The part of the target that this binder covers is a mixed surface. A helix offers an aromatic ring beside charged groups, a strand offers backbone and nonpolar side chains, and nearby loops add a phenylalanine among small polar residues. The target is a clan AA aspartic protease from Sulfolobaceae, and the binder is a nanobody, a single antibody domain that reaches its target mainly through three loops, CDR1 to CDR3. Structures and binding effects here are all model predictions; none has been measured.

Target sequence: MNLDLEVEGVTVKFKIDSGFDGECLVSYDIFRSLPGEELEGPPVRLSDGNMYATMMKMVKIKFLGKEIYAICIANSFINKNLIGEKLLERLQIILDYKNLQVKDP

Starting nanobody: QVQLQESGGGLVQPGGSLRLSCIASGRTSSIYAMGWFRQVPGKERTFVSGIYWDTGDTYYVNSVKGRFTISRDRAKNTVYLQMNSLKPEDTAVYYCAARLRGVGKIYWGQGTQVTVSS

Modelled complex:
Amino acid sequence: MNLDLEVEGVTVKFKIDSGFDGECLVSYDIFRSLPGEELEGPPVRLSDGNMYATMMKMVKIKFLGKEIYAICIANSFINKNLIGEKLLERLQIILDYKNLQVKDP
Amino acid sequence: QVQLQESGGGLVQPGGSLRLSCIASGRTSSIYAMGWFRQVPGKERTFVSGIYWDTGDTYYVNSVKGRFTISRDRAKNTVYLQMNSLKPEDTAVYYCAARLRGVGKIYWGQGTQVTVSS
Repeated sequence: MNLDLEVEGVTVKFKIDSGFDGECLVSYDIFRSLPGEELEGPPVRLSDGNMYATMMKMVKIKFLGKEIYAICIANSFINKNLIGEKLLERLQIILDYKNLQVKDP
Repeated sequence: QVQLQESGGGLVQPGGSLRLSCIASGRTSSIYAMGWFRQVPGKERTFVSGIYWDTGDTYYVNSVKGRFTISRDRAKNTVYLQMNSLKPEDTAVYYCAARLRGVGKIYWGQGTQVTVSS
């Protein structure tokens, strides 16, 4: 399942991955283009069976007219854009709130 | 589409040094990054260090910063890992890794054993 999100003004196509224990993972090329301070991130295990050291940035994500801040991680050997459960839950809350407002005449 | 051959592993005492080499052959013009992972039996393979092929920018896992140095020779399609101040915790099979532009998978060497013990 894929989801397009606006990350710092650029649309990125993400795969939703419930096995990814984090918010956002982007390919290293996208990560390098993102603004903000590059910080040491947490280690991550991916479905390929490898553990990766990561770098991270706090980024602004726009979804359904709302702006939220999320942590995106990267490593030069990872060429994937993933949304994990933690960010998906936050996005679902925004979607649910928007639907409630549409229902109010 | 690339083949990777590691060399330089061996047995060394704590505090000692080793230098690993990895030569790439095949479709080397597309190399995007090269680097090293390591694996202890029964555990996951873990990232150690990487180098961005065009810029030479380097990355290290925290446990090796200041002790290990990754470098490359682009003309020889070779990456090196200078390992100093070795500790027993560094004992592992070290795998050379490469990522090619436009390819999602990682290419692996066969691995070279590094053993740090007194």

Numbering runs sequentially along each chain as shown, not by an antibody scheme.

In the starting model, binder Tyr32 (CDR1) hydrogen-bonds to target Asp29, and binder Tyr52 and Tyr59 (CDR2) pack on target Tyr28. From CDR3, Arg99 reaches the backbone of target Ser76 and Ile78, while Ala97 and Ile106 pack on target Phe77. The framework contributes too: binder Arg45 and Phe47 pair backbone to backbone with target Met51, and binder Glu44 forms a salt bridge with target Arg45.

Each candidate below changes the best design so far, which we call the baseline. A change is carried forward only if the candidate becomes the new baseline.

## Candidate 1: A97I

Ala97 sits in CDR3 of the binder, where its small side chain packs on target Phe77. The change to isoleucine keeps the position nonpolar but adds bulk.

The A97I variant binds the target much worse, probably. The baseline stays as it is. The model finds no placement of this variant that it trusts, so there are no new contacts to read. A likely reason is size: isoleucine may be too large for the space alanine fills.

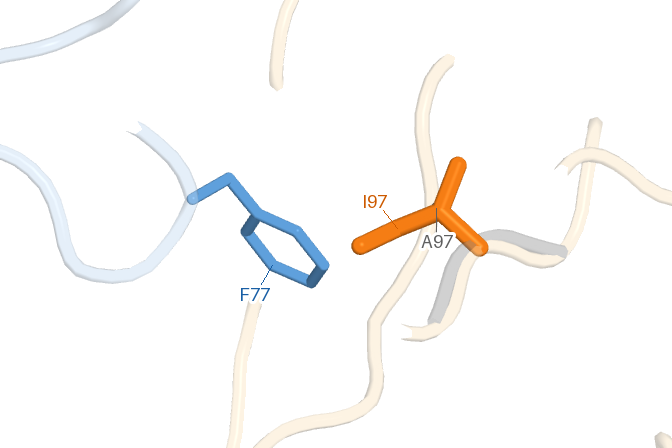
Close-up of A97I laid onto the baseline's pose, with the old side chain in gray, the new one in orange and target Phe77 in blue. Here and below, any dashes link polar atoms that lie close in one sampled model; a bond that most other predictions lack is treated as absent in the text.

## Candidate 2: G35Y + Y52R + I106V

Three binder positions change together. Gly35, in CDR1, only grazes target Phe77. Tyr52, in CDR2, packs on target Tyr28. Ile106, in CDR3, packs on target Tyr52 and Phe77.

G35Y + Y52R + I106V, predicted call: far worse. None of the three is kept. Again the model offers no reliable docked arrangement. Arginine gives up the aromatic ring at position 52, and tyrosine is far bulkier than glycine at position 35, but the trial cannot say which change does the damage.

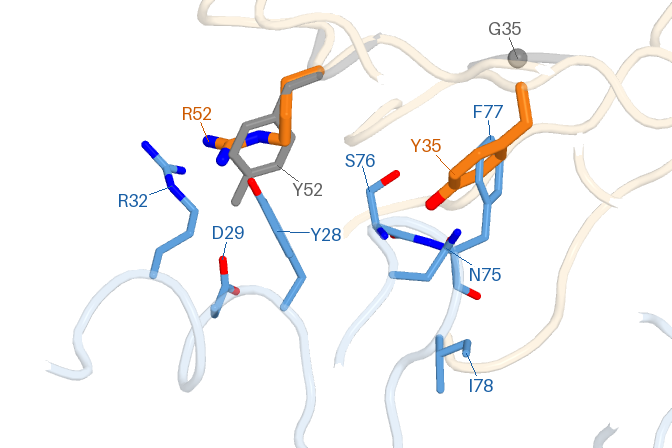
Close-up of Y52R and G35Y laid onto the baseline's pose, with target Tyr28, Asp29, Arg32, Asn75, Ser76, Phe77 and Ile78 drawn.

## Candidate 3: G35R

This candidate changes position 35 alone. Gly35 still makes only slight contact with target Phe77, and arginine brings a long, positively charged side chain.

The binder is changed by G35R, and what follows for binding is a large impairment, as predicted. The glycine stays. No trustworthy pose emerges here either, so the contacts cannot explain the loss. Bulk, charge or both may be poorly tolerated at this position.

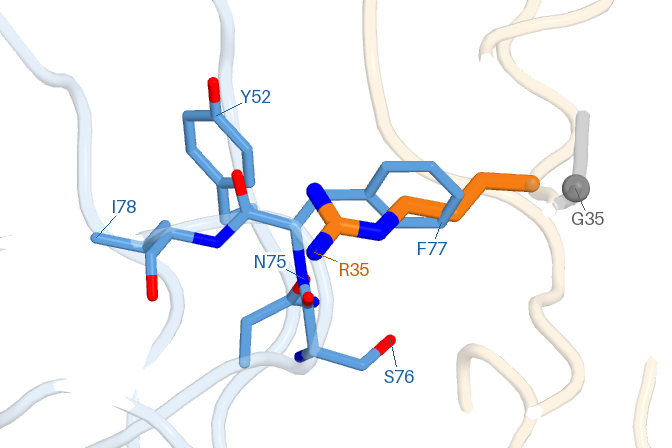
Close-up of G35R laid onto the baseline's pose, with target Tyr52, Asn75, Ser76, Phe77 and Ile78 drawn.

## Candidate 4: R101S + G104S + K105T

All three changes lie in CDR3. Arg101 and Lys105 have no lasting contact with the target, and Gly104 merely brushes target Asn79.

With R101S + G104S + K105T, predicted binding improves over the baseline. All three changes are carried forward. Ser104 now hydrogen-bonds to the backbone of target Asn79, while Ser101 and Thr105 still have no lasting contact. The new bond may help, since serine has a polar side chain and glycine has none. The changes came together, though, so the gain cannot be assigned to one of them.

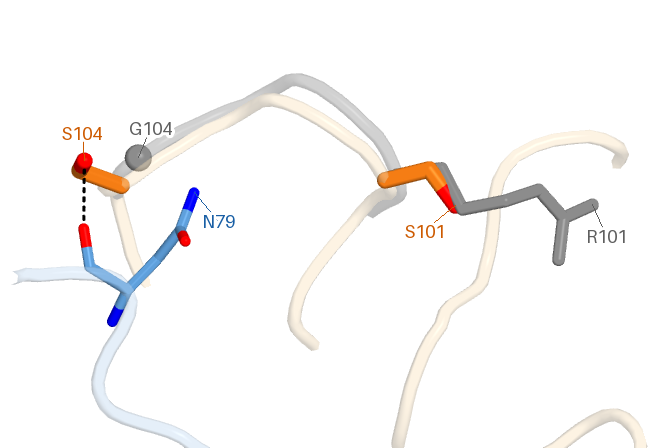
Close-up of G104S and R101S, with target Asn79 drawn.

## Candidate 5: Y59L

In the new baseline, CDR2 residue Tyr59 packs on target Ala53, Thr54 and Met55, and hydrogen-bonds to the backbone of Thr54. Leucine is smaller, nonpolar and unable to make that bond.

For binding to the target, Y59L is beneficial, by prediction. Leu59 enters the baseline. It keeps the packing on Ala53 and Met55 and loses the hydrogen bond. Perhaps a purely nonpolar side chain suits these two neighbors better than tyrosine does.

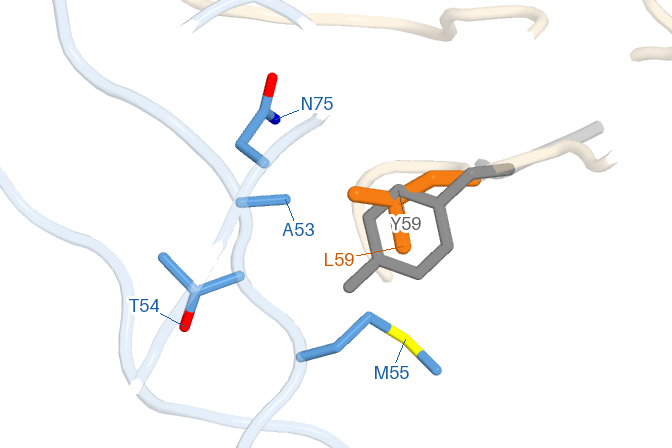
Close-up of Y59L, with target Ala53, Thr54, Met55 and Asn75 drawn.

## Candidate 6: Y32M + A33H + T55D

Tyr32, in CDR1, packs on target Tyr28 and Asp29, and hydrogen-bonds to both the side chain and the backbone of Asp29. Its neighbor Ala33 packs on target Ser76 and Phe77. Thr55, in CDR2, lies at the edge of target Arg32.

The Y32M + A33H + T55D variant binds the target far worse, probably. The baseline is unchanged. Asp55 does gain a salt bridge with target Arg32, and His33 hydrogen-bonds to the backbone of Ser76 while still packing there and on Phe77. Met32, however, hardly meets Asp29, and Ser104 loses its bond to Asn79. Methionine cannot replace tyrosine's hydrogen bonds, which may outweigh the gains, but the three effects are not separated.

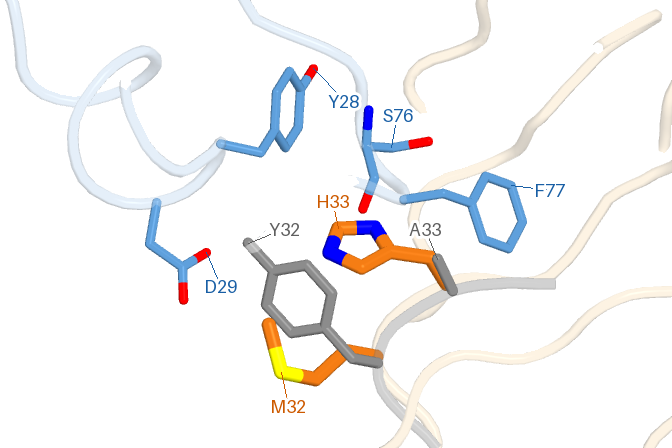
Close-up of A33H and Y32M, with target Tyr28, Asp29, Ser76 and Phe77 drawn.

## Candidate 7: M34L

Met34 is a CDR1 residue with only marginal contact to target Phe77. Leucine is also nonpolar, but branched.

M34L, predicted call: better. Leu34 joins the baseline. Its contact with Phe77 is as marginal as before, so the interface does not explain the gain. The benefit may come from how the side chain packs within the binder itself.

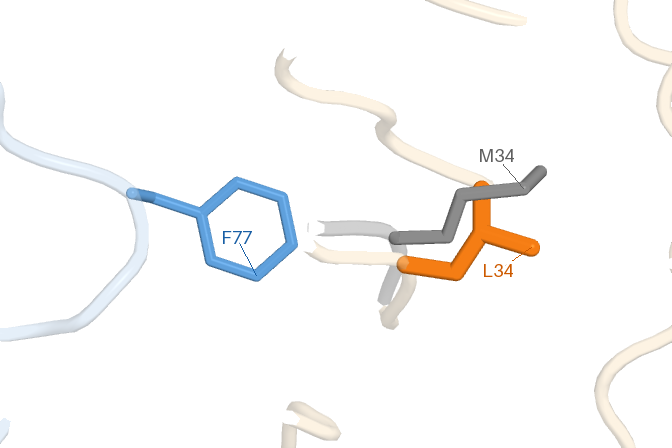
Close-up of M34L, with target Phe77 drawn.

## Candidate 8: Y52F + T55E + G102E

Tyr52 packs on target Tyr28 and Arg32. Thr55 lies close to Arg32 with little real contact, and Gly102, in CDR3, has a similarly slight contact with target Asn79.

The binder is changed by Y52F + T55E + G102E, and what follows for binding is a predicted impairment, a large one. Nothing is carried forward. Glu55 and the binder's own Asp57 both form salt bridges with target Arg32, and Phe52 still packs on Tyr28. Yet Tyr32 loses its packing on Tyr28 and its bond to the backbone of Asp29, and Ala33 no longer packs on Ser76. New charge pairs may not repay that disturbance in CDR1; which change causes it remains open.

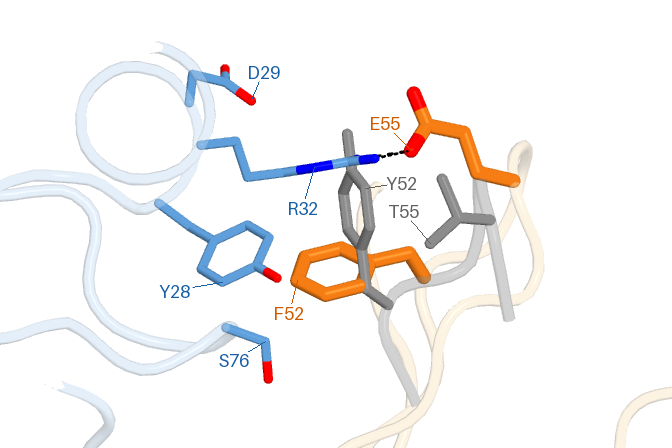
Close-up of Y52F and T55E, with target Tyr28, Asp29, Arg32 and Ser76 drawn.

## Candidate 9: A33L + Y52G + L59A

Ala33 packs on target Ser76 and Phe77, Tyr52 on Tyr28 and Arg32, and Leu59 on Ala53, Thr54 and Met55. Here the first side chain grows while the other two shrink.

With A33L + Y52G + L59A, predicted binding deteriorates sharply versus the baseline, which stands. The model does not commit to a pose. Glycine and alanine leave much less side chain to pack on the target, a plausible part of the loss, though the changes cannot be told apart.

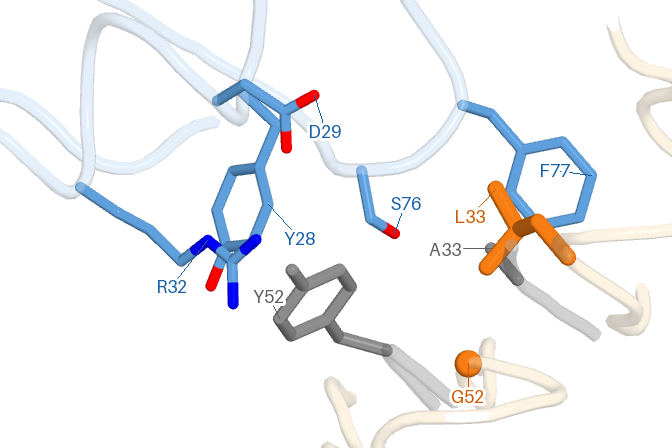
Close-up of A33L and Y52G, with target Tyr28, Asp29, Arg32, Ser76 and Phe77 drawn.

## Candidate 10: G50S

Gly50 opens CDR2 and has only a glancing contact with target Phe77. Serine adds a small polar side chain.

For binding to the target, G50S is strongly detrimental, by prediction. Glycine is retained. Ser50 actually gains contacts, a hydrogen bond to target Ser76 and packing on Phe77. In exchange, Ala33 loses its packing on both of those residues, and Leu59 loses Ala53. Even serine's modest extra size may push neighboring side chains out of place.

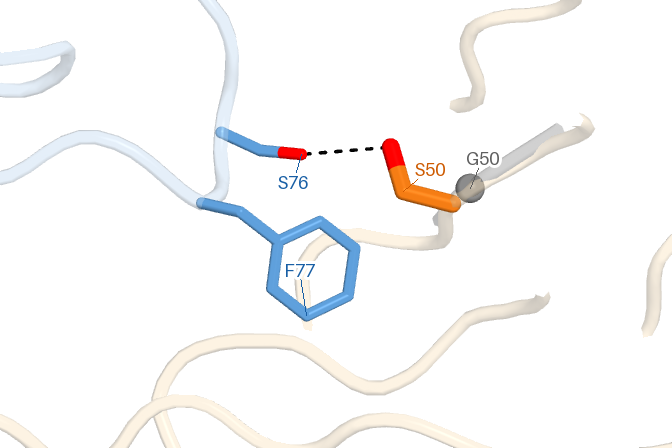
Close-up of G50S, with target Ser76 and Phe77 drawn.

## Candidate 11: Y32H + L59V + I106T

Tyr32 packs on target Tyr28, Asp29 and Ser76 and hydrogen-bonds to Asp29. Leu59 packs on Ala53, Thr54 and Met55, and Ile106 on Tyr52 and Phe77.

The Y32H + L59V + I106T variant binds the target much worse, probably. All three original residues stay. No dependable pose is available for comparison. Valine is shorter than leucine and threonine more polar than isoleucine, so nonpolar packing may suffer, but no single change can be blamed.

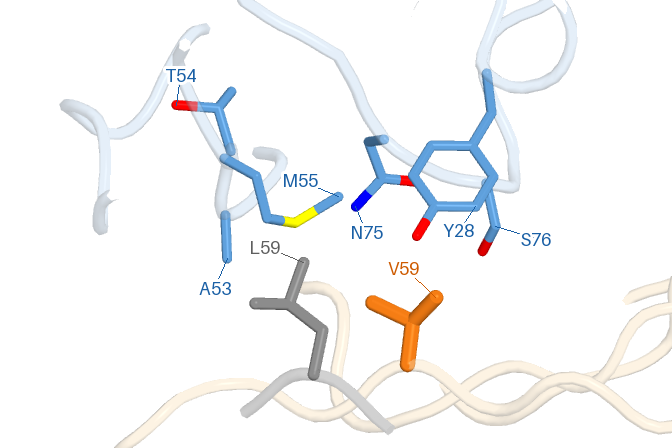
Close-up of L59V, with target Tyr28, Ala53, Thr54, Met55, Asn75 and Ser76 drawn.

## Candidate 12: L34S

Leu34 has only peripheral contact with target Phe77. Serine is smaller and polar.

L34S, predicted call: far worse. Leu34 remains. Ser34 touches Phe77 as lightly as leucine did, but neighboring Ala33 loses its packing there. This position probably needs a nonpolar side chain, even though it does little at the interface directly.

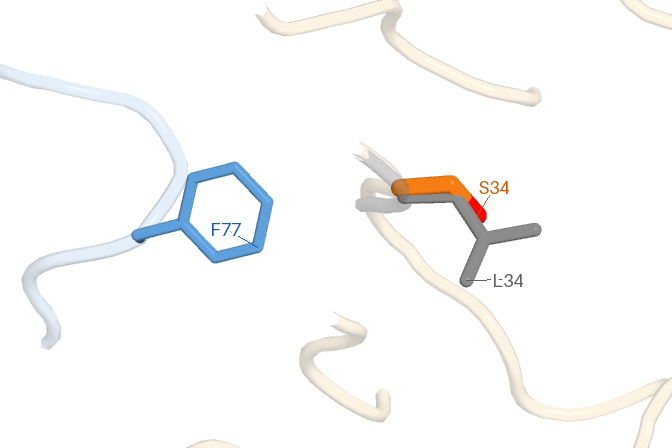
Close-up of L34S, with target Phe77 drawn.

## Candidate 13: V103A

Val103, in CDR3, has a faint contact with target Asn79. Alanine trims the side chain.

The binder is changed by V103A, and what follows for binding is no net effect, as predicted. The baseline keeps its valine. The backbone of Ala103 now hydrogen-bonds to Asn79, with no visible payoff. Valine's side chain did little here, which may be why trimming it costs little.

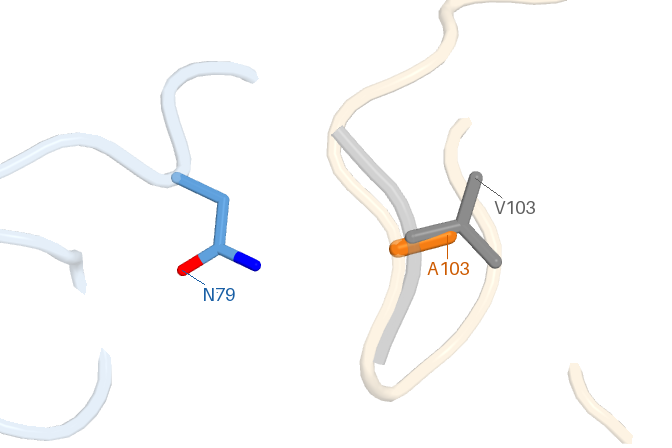
Close-up of V103A, with target Asn79 drawn.

## Candidate 14: Y32L

Now Tyr32 changes alone. It packs on target Tyr28, Asp29 and Ser76, and hydrogen-bonds to the side chain and backbone of Asp29.

With Y32L, predicted binding deteriorates greatly versus the baseline, so tyrosine stays. Leu32 keeps no lasting contact with the target. Tyr52 picks up a bond to Asp29, but Leu59 trades Ala53 and Thr54 for Asn75, and Ser104 loses Asn79. Leucine has neither the aromatic ring nor the hydrogen-bonding group of tyrosine, which probably explains much of the loss.

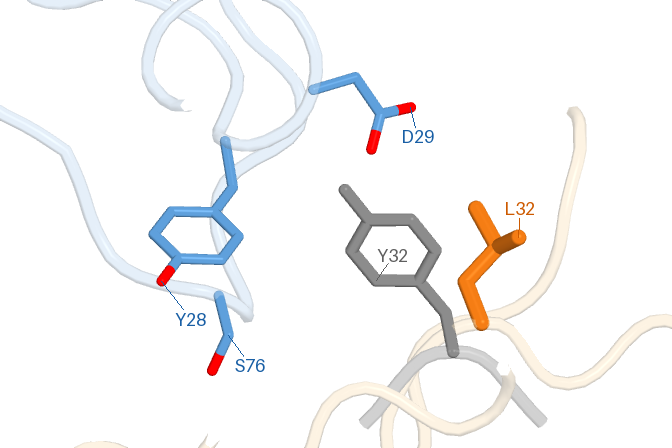
Close-up of Y32L, with target Tyr28, Asp29 and Ser76 drawn.

## Candidate 15: G35K + T55I + L59Y

Gly35 just reaches target Phe77, and Thr55 just reaches Arg32. Leu59 packs on Ala53, Thr54 and Met55; L59Y restores the starting residue.

For binding to the target, G35K + T55I + L59Y is highly detrimental, by prediction. The baseline holds. The model gives no pose worth interpreting. Lysine puts bulk and charge where glycine was, a likely contributor, but the trial does not isolate it.

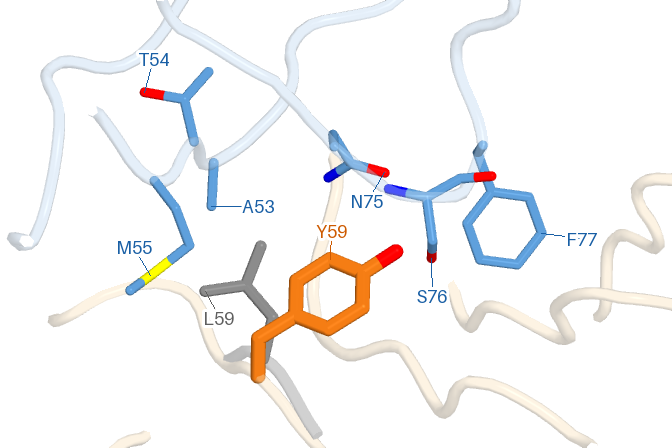
Close-up of L59Y laid onto the baseline's pose, with target Ala53, Thr54, Met55, Asn75, Ser76 and Phe77 drawn.

## Candidate 16: A33L + G35M + R99N

Ala33 packs on target Ser76 and Phe77, and Gly35 skims Phe77. Arg99, in CDR3, packs on Phe77 and Asn79, and hydrogen-bonds to Asn79 and to the backbone of Ser76.

The A33L + G35M + R99N variant binds the target worse, probably. None of its changes is adopted. The binder moves to a different pose: Leu33 packs on target Met58, Met35 on Met58 and Tyr69, and Asn99 on Ile68, with hydrogen bonds to Arg90 and the backbone of Tyr69. Asparagine is shorter than arginine and uncharged, so it may not hold the original site, but the shift belongs to all three changes together.

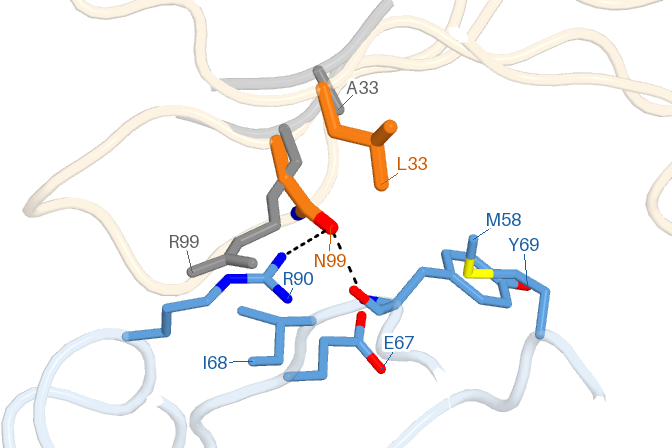
Close-up of R99N and A33L, with the old binder laid onto the new pose and target Met58, Glu67, Ile68, Tyr69 and Arg90 drawn.

## The best design and what this target wants

The best design carries R101S + G104S + K105T, Y59L and M34L, and is predicted to bind far better than the start.

Final nanobody: QVQLQESGGGLVQPGGSLRLSCIASGRTSSIYALGWFRQVPGKERTFVSGIYWDTGDTLYVNSVKGRFTISRDRAKNTVYLQMNSLKPEDTAVYYCAARLSGVSTIYWGQGTQVTVSS

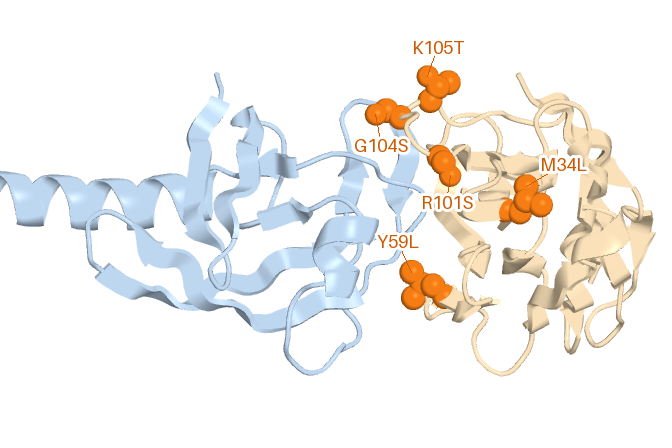
The whole final complex, with the target in pale blue, the binder in pale orange and the side chains that differ from the start shown as orange spheres.

The predictions favor a tyrosine at binder position 32, facing target Tyr28 and Asp29. Leucine alone fails there, and methionine and histidine fail in combinations. Position 59 favors leucine against target Ala53 and Met55; alanine, valine and a return to tyrosine all appear in losing sets, though never alone. Position 34 favors a nonpolar side chain, with leucine ahead of methionine and serine far behind.

Small residues are favored near target Phe77: alanine at 97 and glycine at 35 and 50. Single changes support each of these, and every larger residue tried at 35 loses. Alanine at 33 looks similar, but was only changed in company.

Keeping Tyr52, Arg99 and Ile106 is sensible given their contacts, though no trial isolates them. Serine at 104 offers a useful bond to target Asn79, with its share of the gain unknown, and position 103 tolerates trimming. The framework contacts with target Arg45, Asn50 and Met51 were never varied, so their importance is untested.

What to avoid, on these predictions, is bulk beside Phe77 and the loss of Tyr32. Be wary, too, of chasing single new contacts. Acidic residues at 55 do reach target Arg32, yet both sets containing them lose, and Ser50 gains a hydrogen bond while its neighbors lose their packing.